# Nanobody variants against the putative RNA binding protein YcfA

The target was the bacterial putative RNA binding protein YcfA, of the HicA-like mRNA interferase family.

Target sequence: MSNISVLKPQEVVRILENLGFVEVRQKGSHKQFRHQDGRGTTVPFHKSRDISPRLLRQIANDIGLSVEEMLESQ

Starting nanobody, numbered sequentially along the chain: DVQLVESGGGLVQPGGSLRLSCAASGFTSSIDAMGWFRQAPGKEREFIGAISSDGGKTWYAYSEKGRFTISRDNSKNTLYLQMNSLRPEDTAVYYCAARSRGAKFGDNYPYWGQGTLVTVSS

A model of the two together, with the target as the first chain:
């Protein structure tokens, strides 16, 4: 059973890419992702830091999914 | 055939309010959410938010600052976008879209309306 309360930035990026998002720019540690339909979100990419559950929900909201639906897309 | 028709767009003064409607028909069981997008002149399309087909979940883009509310009347299969405190930068064509669960990743919103123009100007 995976630890669903904690994800690494690279895991979040992989999920976004599986959902059809592509990285379109990076500003400092922040990677911006866009989908061709106009959805977009930003992921802070610090390999030593987990993505908080609050930030994960924010990302899910930006892409129009629940966190549960987002995790099913791994 | 899935059809989405937006209405309610028009000219509104800054600070005003406007409610957009999206009449939906032809939905299949694979349609599990409806959403609102917009595209301002010269800008990329952007996501505003979505609501699940049963109305139990709503999602708003983080950039949305609480001025817009998405709701749905399932008895009429109609999606709404209530827009308050409108600003000139909200001027855009507003699109209704439907999400299909089980569609290939990369095409989560395969169904779109033609759009309705909202102009915010004094």
């Amino acid at each position: 059973m995976s630890n669903i309360s904690v994800l690494k930035p690279q895991e979040v990026v992989r999920i976004l890419e599986n959902l059809g998002f592509v990285e379109v720019r990076q500003k400092g540690s922040h990677k911006q992702f866009r989908h061709q339909d106009g959805r977009g979100t930003t992921v802070p990419f610090h390999k030593s830091r987990d993505i908080s559950p609050r930030l994960l929900r924010q990302i899910a909201n930006d892409i129009g999914l629940s966190v549960e639906e987002m995790l099913e897309s791994q | 055939d899935v059809q989405l028709v937006e209405s309610g767009g028009g000219l509104v003064q800054p600070g005003g309010s406007l409610r957009l409607s999206c009449a939906a028909s032809g939905f299949t069981s694979s349609i599990d959410a409806m959403g609102w997008f917009r595209q301002a002149p010269g800008k990329e399309r952007e996501f505003i938010g979505a609501i699940s087909s049963d109305g139990g979940k709503t999602w708003y883009a983080y950039s949305e600052k609480g001025r817009f509310t998405i709701s749905r009347d399932n008895s009429k299969n109609t999606l709404y976008l209530q827009m308050n405190s409108l600003r000139p930068e909200d001027t855009a064509v507003y699109y209704c879209a439907a999400r299909s669960r089980g569609a290939k990743f990369g095409d989560n919103y395969p169904y779109w309306g033609q759009g309705t123009l909202v102009t915010v100007s004094s």

All structures and binding effects were computed rather than measured, and may be mistaken.

Step 1. Swapping arginine 99 to histidine in the binder's CDR3 made predicted affinity fall sharply. Arg99 had formed a hydrogen bond to the backbone of target Gly64 and a salt bridge with target Glu69. The variant could not be placed reliably, but the shorter, mostly neutral histidine probably could not replace those interactions.

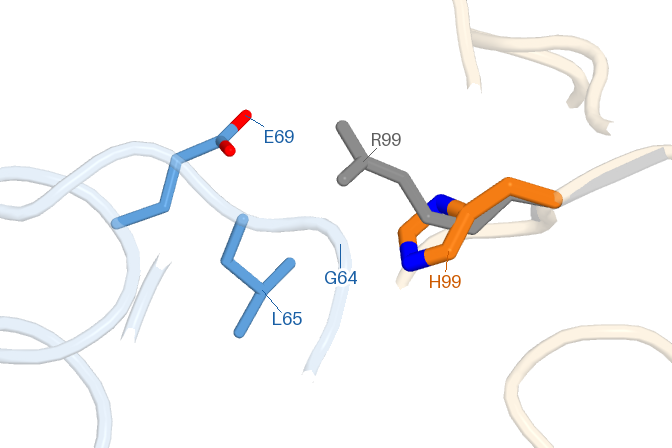
Arginine 99 to histidine on the parent pose, with the old side chain gray, the new one orange and target Gly64, Leu65 and Glu69 blue. Each close-up shows one of several predicted models, with close polar atoms joined by dashes; a bond that most other predictions lack is treated as absent in the text.

Step 2. Two CDR2 swaps, lysine 57 to asparagine and tryptophan 59 to glutamine, were predicted to diminish binding greatly. Lys57 had only grazed target Ser66, whereas Trp59 had covered target Asn61, Gly64, Leu65 and Ser66 and hydrogen-bonded to the Leu65 backbone. No dependable complex emerged, and the two effects could not be separated.

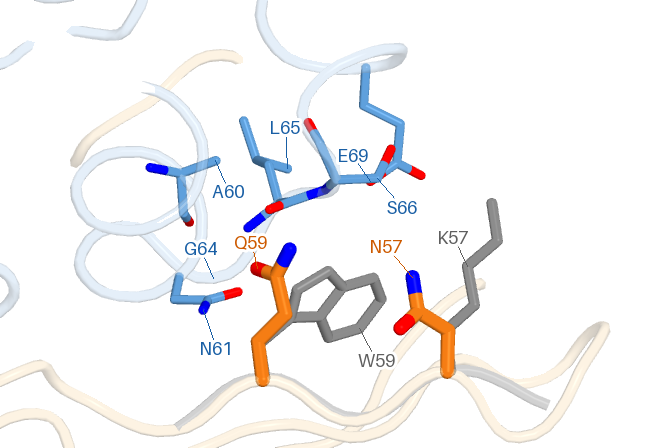
Lysine 57 to asparagine and tryptophan 59 to glutamine on the parent pose, near target Asn61 and Ser66.

Step 3. With arginine 99 changed to valine, the modelled interaction became far weaker. Although the resulting geometry was uncertain, a short hydrocarbon side chain can neither donate a hydrogen bond to target Gly64 nor pair with the charge of Glu69.

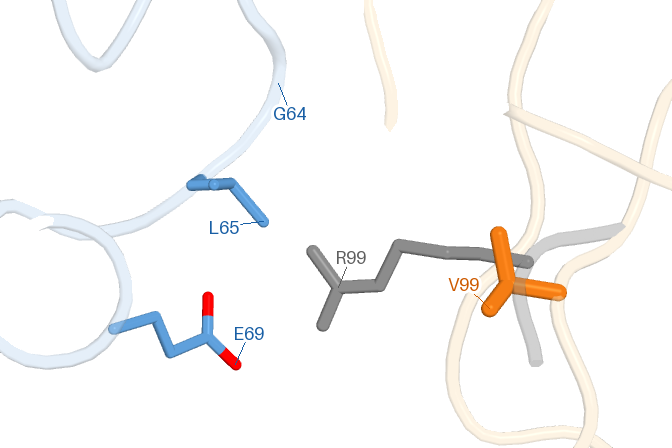
Arginine 99 to valine on the parent pose, beside target Gly64 and Glu69.

Step 4. Predicted affinity fell after the CDR3 swaps arginine 101 to tyrosine and tyrosine 109 to threonine. Arg101 had made marginal contact with target Glu69, and Tyr109 had rested against Arg39 on a target strand. Losing either the charge or the ring may have mattered, but the variant had no reliable placement.

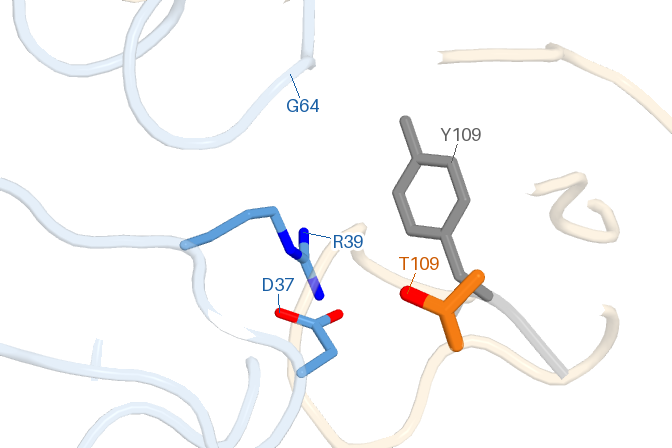
Tyrosine 109 to threonine on the parent pose, near target Asp37 and Arg39.

Step 5. Changing aspartate 107 to glycine in CDR3 was predicted to boost binding. Asp107 had only brushed target His35, while Gly107 made a backbone hydrogen bond to target Arg39. Removing the acidic side chain may have let the loop settle against this strand. The variant became the parent sequence.

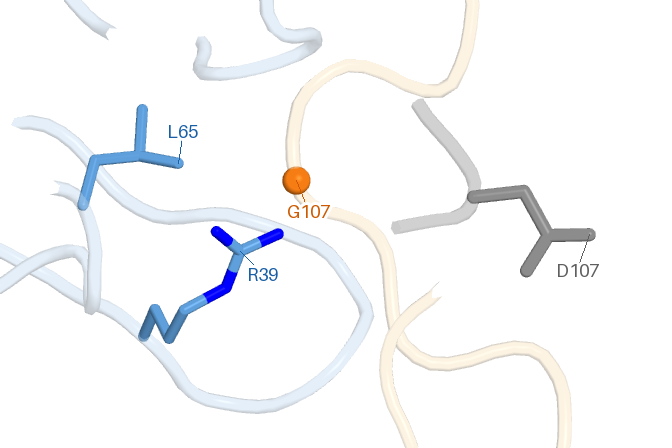
Aspartate 107 to glycine near target Arg39 and Leu65, with the old binder laid onto the new pose.

Step 6. A variant combining arginine 99 to lysine with glycine 106 to methionine was predicted to bind much worse. Its position on the target was unresolved. Lysine kept the charge but lacked arginine's reach and branched hydrogen-bonding group, while methionine added bulk where Gly106 had skimmed target Leu19 and Arg39. Either could have contributed.

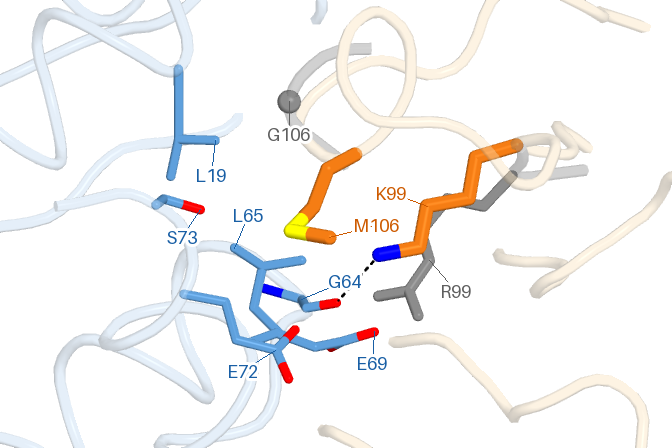
Arginine 99 to lysine and glycine 106 to methionine, with target Leu19, Gly64 and Glu69.

Step 7. Swapping arginine 99 to glutamate and glycine 106 to tyrosine greatly weakened the modelled interaction. Glutamate would be expected to repel target Glu69, the former salt-bridge partner, and tyrosine might crowd the loop near target Leu19. Without a trustworthy structure, both explanations remained inferences.

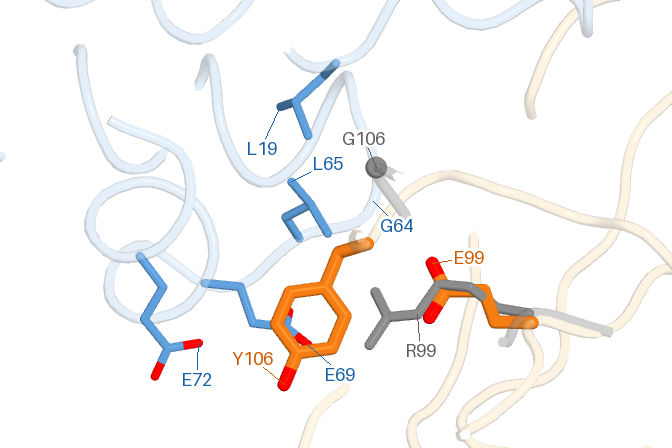
Arginine 99 to glutamate and glycine 106 to tyrosine on the parent pose, near target Leu19 and Glu69.

Step 8. The single swap of tyrosine 109 to glutamine caused a large fall in predicted affinity. The new contacts could not be determined. An aromatic ring offers a flat face for arginine's charged group, so losing that support for target Arg39 was a plausible cause, consistent with step 4.

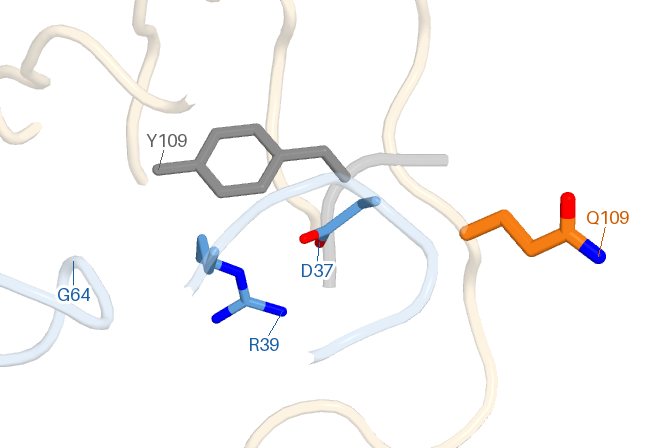
Tyrosine 109 to glutamine on the parent pose, beside target Asp37 and Arg39.

Step 9. Together, glycine 106 to proline and tyrosine 109 to valine were predicted to diminish binding severely. No convincing arrangement was obtained. Valine again removed the ring lying against target Arg39, but any effect of stiffening the loop with proline could not be distinguished.

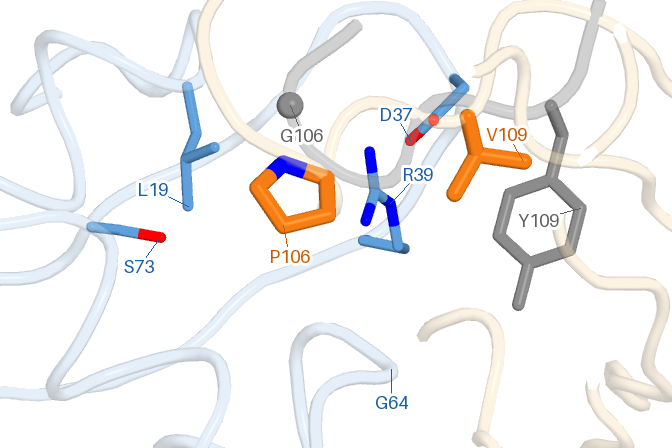
Glycine 106 to proline and tyrosine 109 to valine, with target Leu19, Asp37 and Arg39.

Step 10. Changing tryptophan 59 to serine left predicted affinity about the same. Ser59 still met target Asn61 but lost the packing against Gly64 and Leu65 and the hydrogen bond to the Leu65 backbone. The contacts did not explain this tolerance, and the parent sequence kept Trp59.

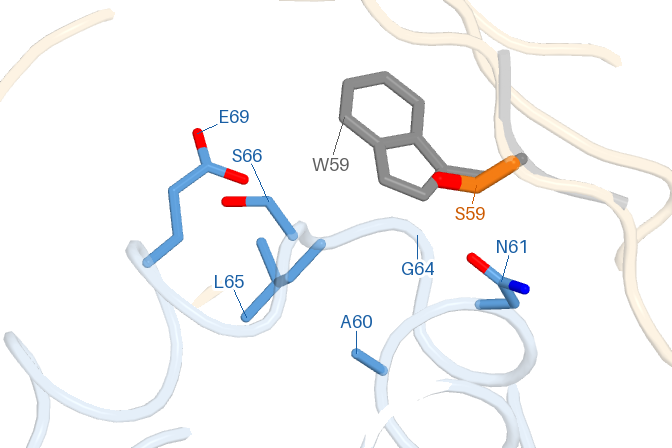
Tryptophan 59 to serine, with target Asn61, Gly64 and Leu65.

Step 11. The modelled interaction grew stronger with phenylalanine 105 to tyrosine and asparagine 108 to serine, both in CDR3. Neither aromatic residue touched the target consistently. Asn108 had hydrogen-bonded to target His35 and Arg39, whereas Ser108 only grazed these and Asp37, so the contacts gave no clear reason for the gain. Both swaps entered the parent sequence.

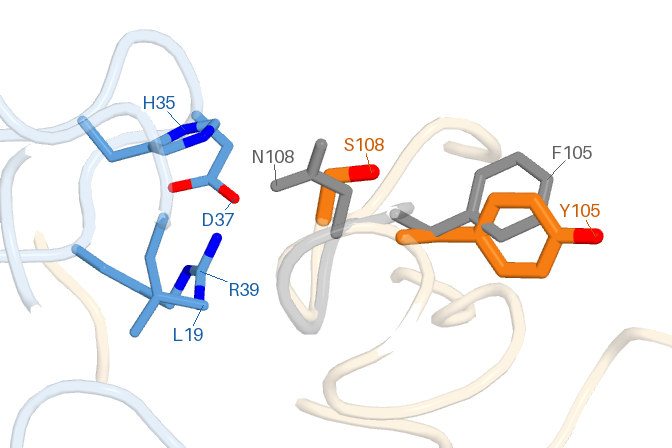
Phenylalanine 105 to tyrosine and asparagine 108 to serine, with target Leu19, His35 and Arg39.

Step 12. With tryptophan 59 changed to tyrosine and glycine 107 to aspartate, the nanobody was predicted to bind worse. Tyr59 lay along the target loop from Gly64 to Ser66 without the hydrogen bond to Leu65, and Asp107 lacked the backbone hydrogen bond to target Arg39. Either loss might have accounted for the decline.

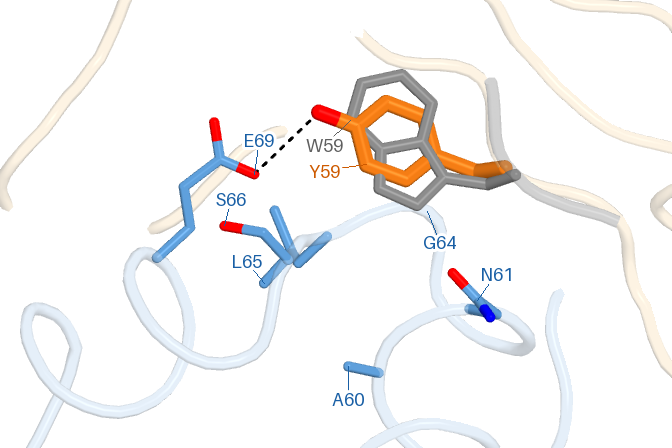
Tryptophan 59 to tyrosine, with target Gly64, Leu65 and Ser66.

Step 13. Predicted affinity fell steeply when arginine 99 to serine was paired with glycine 107 to lysine. Ser99 made no lasting contact, giving up the links to target Gly64 and Glu69, while Lys107 preserved the backbone hydrogen bond to target Arg39. Given steps 1 and 3, losing Arg99 was the likelier cause.

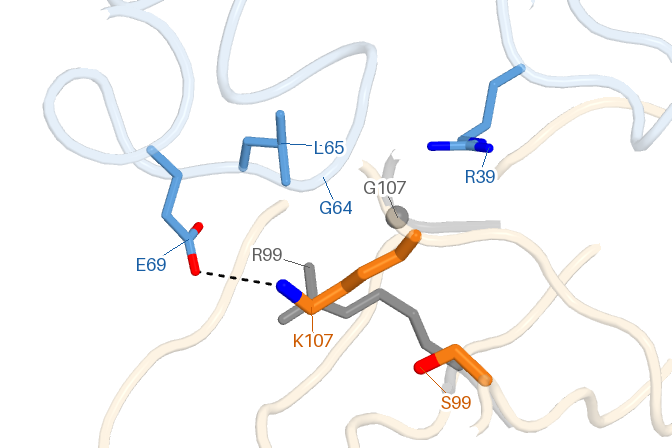
Arginine 99 to serine and glycine 107 to lysine, with target Arg39, Gly64 and Glu69.

Step 14. Swapping tryptophan 59 to isoleucine weakened the modelled interaction. Ile59 retained packing against target Asn61, Gly64 and Leu65 but not the hydrogen bond to Leu65. Serine had lost that bond without evident cost, so isoleucine's branched, nonpolar shape may have been a poorer fit for this backbone-rich surface.

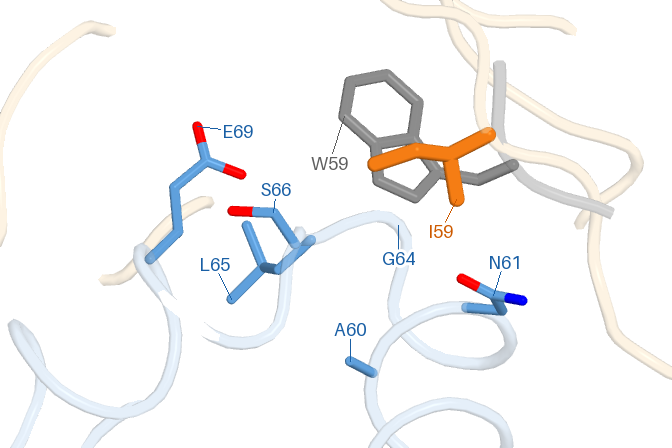
Tryptophan 59 to isoleucine, with target Asn61, Gly64 and Leu65.

Step 15. Combining glycine 106 to proline with glycine 107 to lysine made predicted affinity rise. Lys107 kept the backbone hydrogen bond to target Arg39 and added packing against Leu65 and a salt bridge with Glu69, a pair suited to its hydrocarbon stem and positive tip. Pro106 lightly touched target Asn18 and Leu19, and binder Tyr105 gained contact with target Gly20. Proline may have helped orient the lysine, although neither swap was tested alone. Both were carried forward.

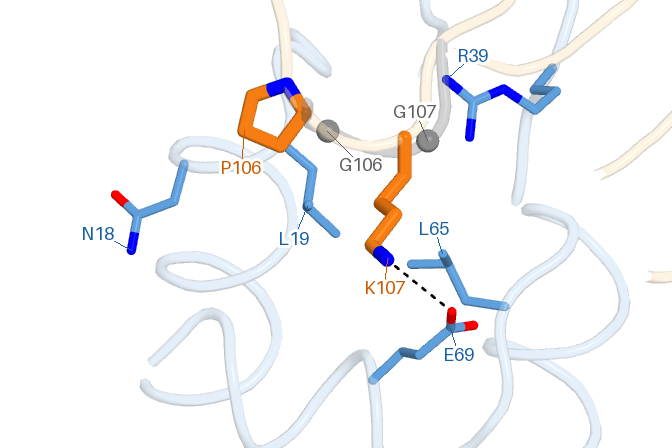
Glycine 106 to proline and glycine 107 to lysine, with target Leu19, Arg39, Leu65 and Glu69.

Step 16. After tyrosine 105 was changed to glutamine, the nanobody was predicted to bind better. Tyr105 had leaned on target Leu19 and Gly20, whereas Gln105 lay against His35. Binder Lys107 gained packing against target Leu19, while binder Phe37, Glu44 and Tyr109 lost packing against target Gly38, Arg34 and Asp37, respectively. The slimmer glutamine may have left more room for Lys107. This variant became the parent sequence.

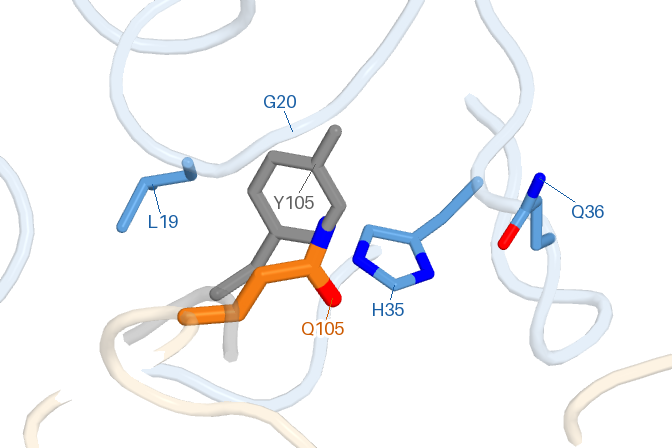
Tyrosine 105 to glutamine, with target Leu19, Gly20 and His35.

Step 17. The swaps proline 106 to alanine and lysine 107 to tyrosine made the modelled interaction much weaker. Ala106 scarcely reached target Leu19, against which proline had rested. Tyr107 still met target Leu65 and Glu69 but lost the salt bridge, the Leu19 contact and the backbone hydrogen bond to Arg39. Binder Phe37 regained target Gly38, and binder Trp59 lost target Ser66. Both the missing charge and a looser loop may have contributed.

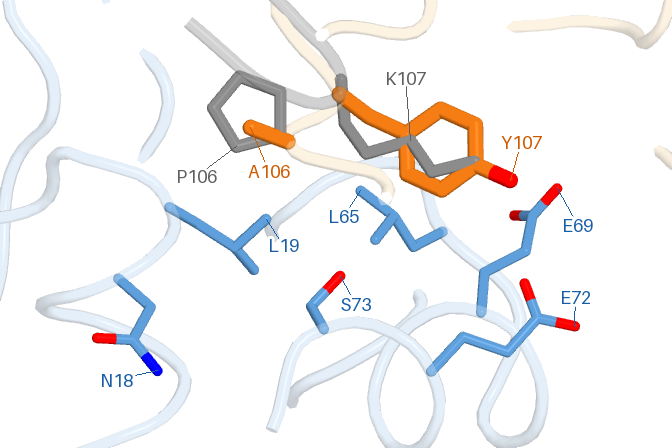
Proline 106 to alanine and lysine 107 to tyrosine, with target Leu19, Leu65 and Glu69.

Step 18. Changing tryptophan 59 to glycine was predicted to diminish binding greatly. It removed the ring that covered target Asn61 and Gly64 to Ser66 and hydrogen-bonded to Leu65, and no reliable complex resulted. Because serine had been tolerated earlier, glycine's flexibility or the altered parent sequence may also have mattered.

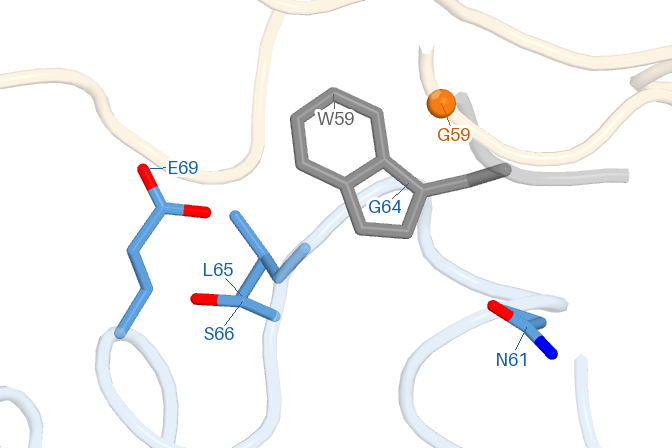
Tryptophan 59 to glycine on the parent pose, near target Asn61, Leu65 and Ser66.

Step 19. Predicted affinity fell sharply with tryptophan 59 to methionine and serine 108 to glutamine. Methionine lacked the ring and its hydrogen-bond donor for target Leu65, while glutamine enlarged a residue that had only brushed target Arg39. The binding geometry was uncertain, and neither swap could be singled out.

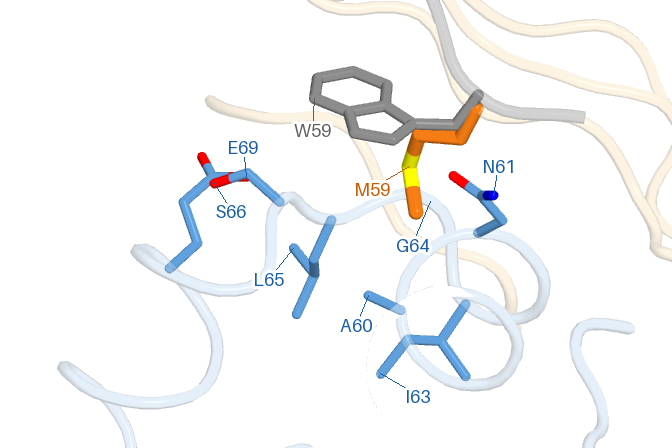
Tryptophan 59 to methionine on the parent pose, near target Asn61, Gly64 and Leu65.

The best design was the variant from step 16, which was predicted to bind far better than the starting nanobody. It differed only in CDR3, at Gln105, Pro106, Lys107 and Ser108.

Final sequence: DVQLVESGGGLVQPGGSLRLSCAASGFTSSIDAMGWFRQAPGKEREFIGAISSDGGKTWYAYSEKGRFTISRDNSKNTLYLQMNSLRPEDTAVYYCAARSRGAKQPKSYPYWGQGTLVTVSS

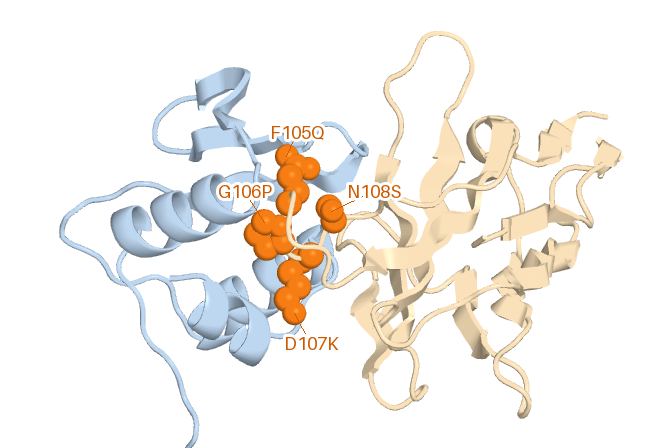
The final complex, with the target pale blue, the binder pale orange and side chains that differ from the start as orange spheres.

Overall, the predictions favored long, positive binder side chains around the target's helical Glu69: arginine at 99, which also reached the Gly64 backbone, and lysine at 107, accompanied by proline at 106 against target Leu19. Along the target strands, they favored an aromatic Tyr109 against Arg39, a backbone hydrogen bond from position 107 to that same arginine, and glutamine at 105 beside His35, with a small serine accommodated at 108. No replacement surpassed tryptophan at 59 over the target's Gly64 to Ser66 loop, although serine matched it in one parent sequence. Binder framework residues Phe37, Glu44, Arg45, Phe47, Tyr62 and Trp112 supplied further packing and polar contacts but were never varied. The predictions argued against replacing Arg99 or Tyr109, against aspartate at 107, and against glycine or isoleucine at 59.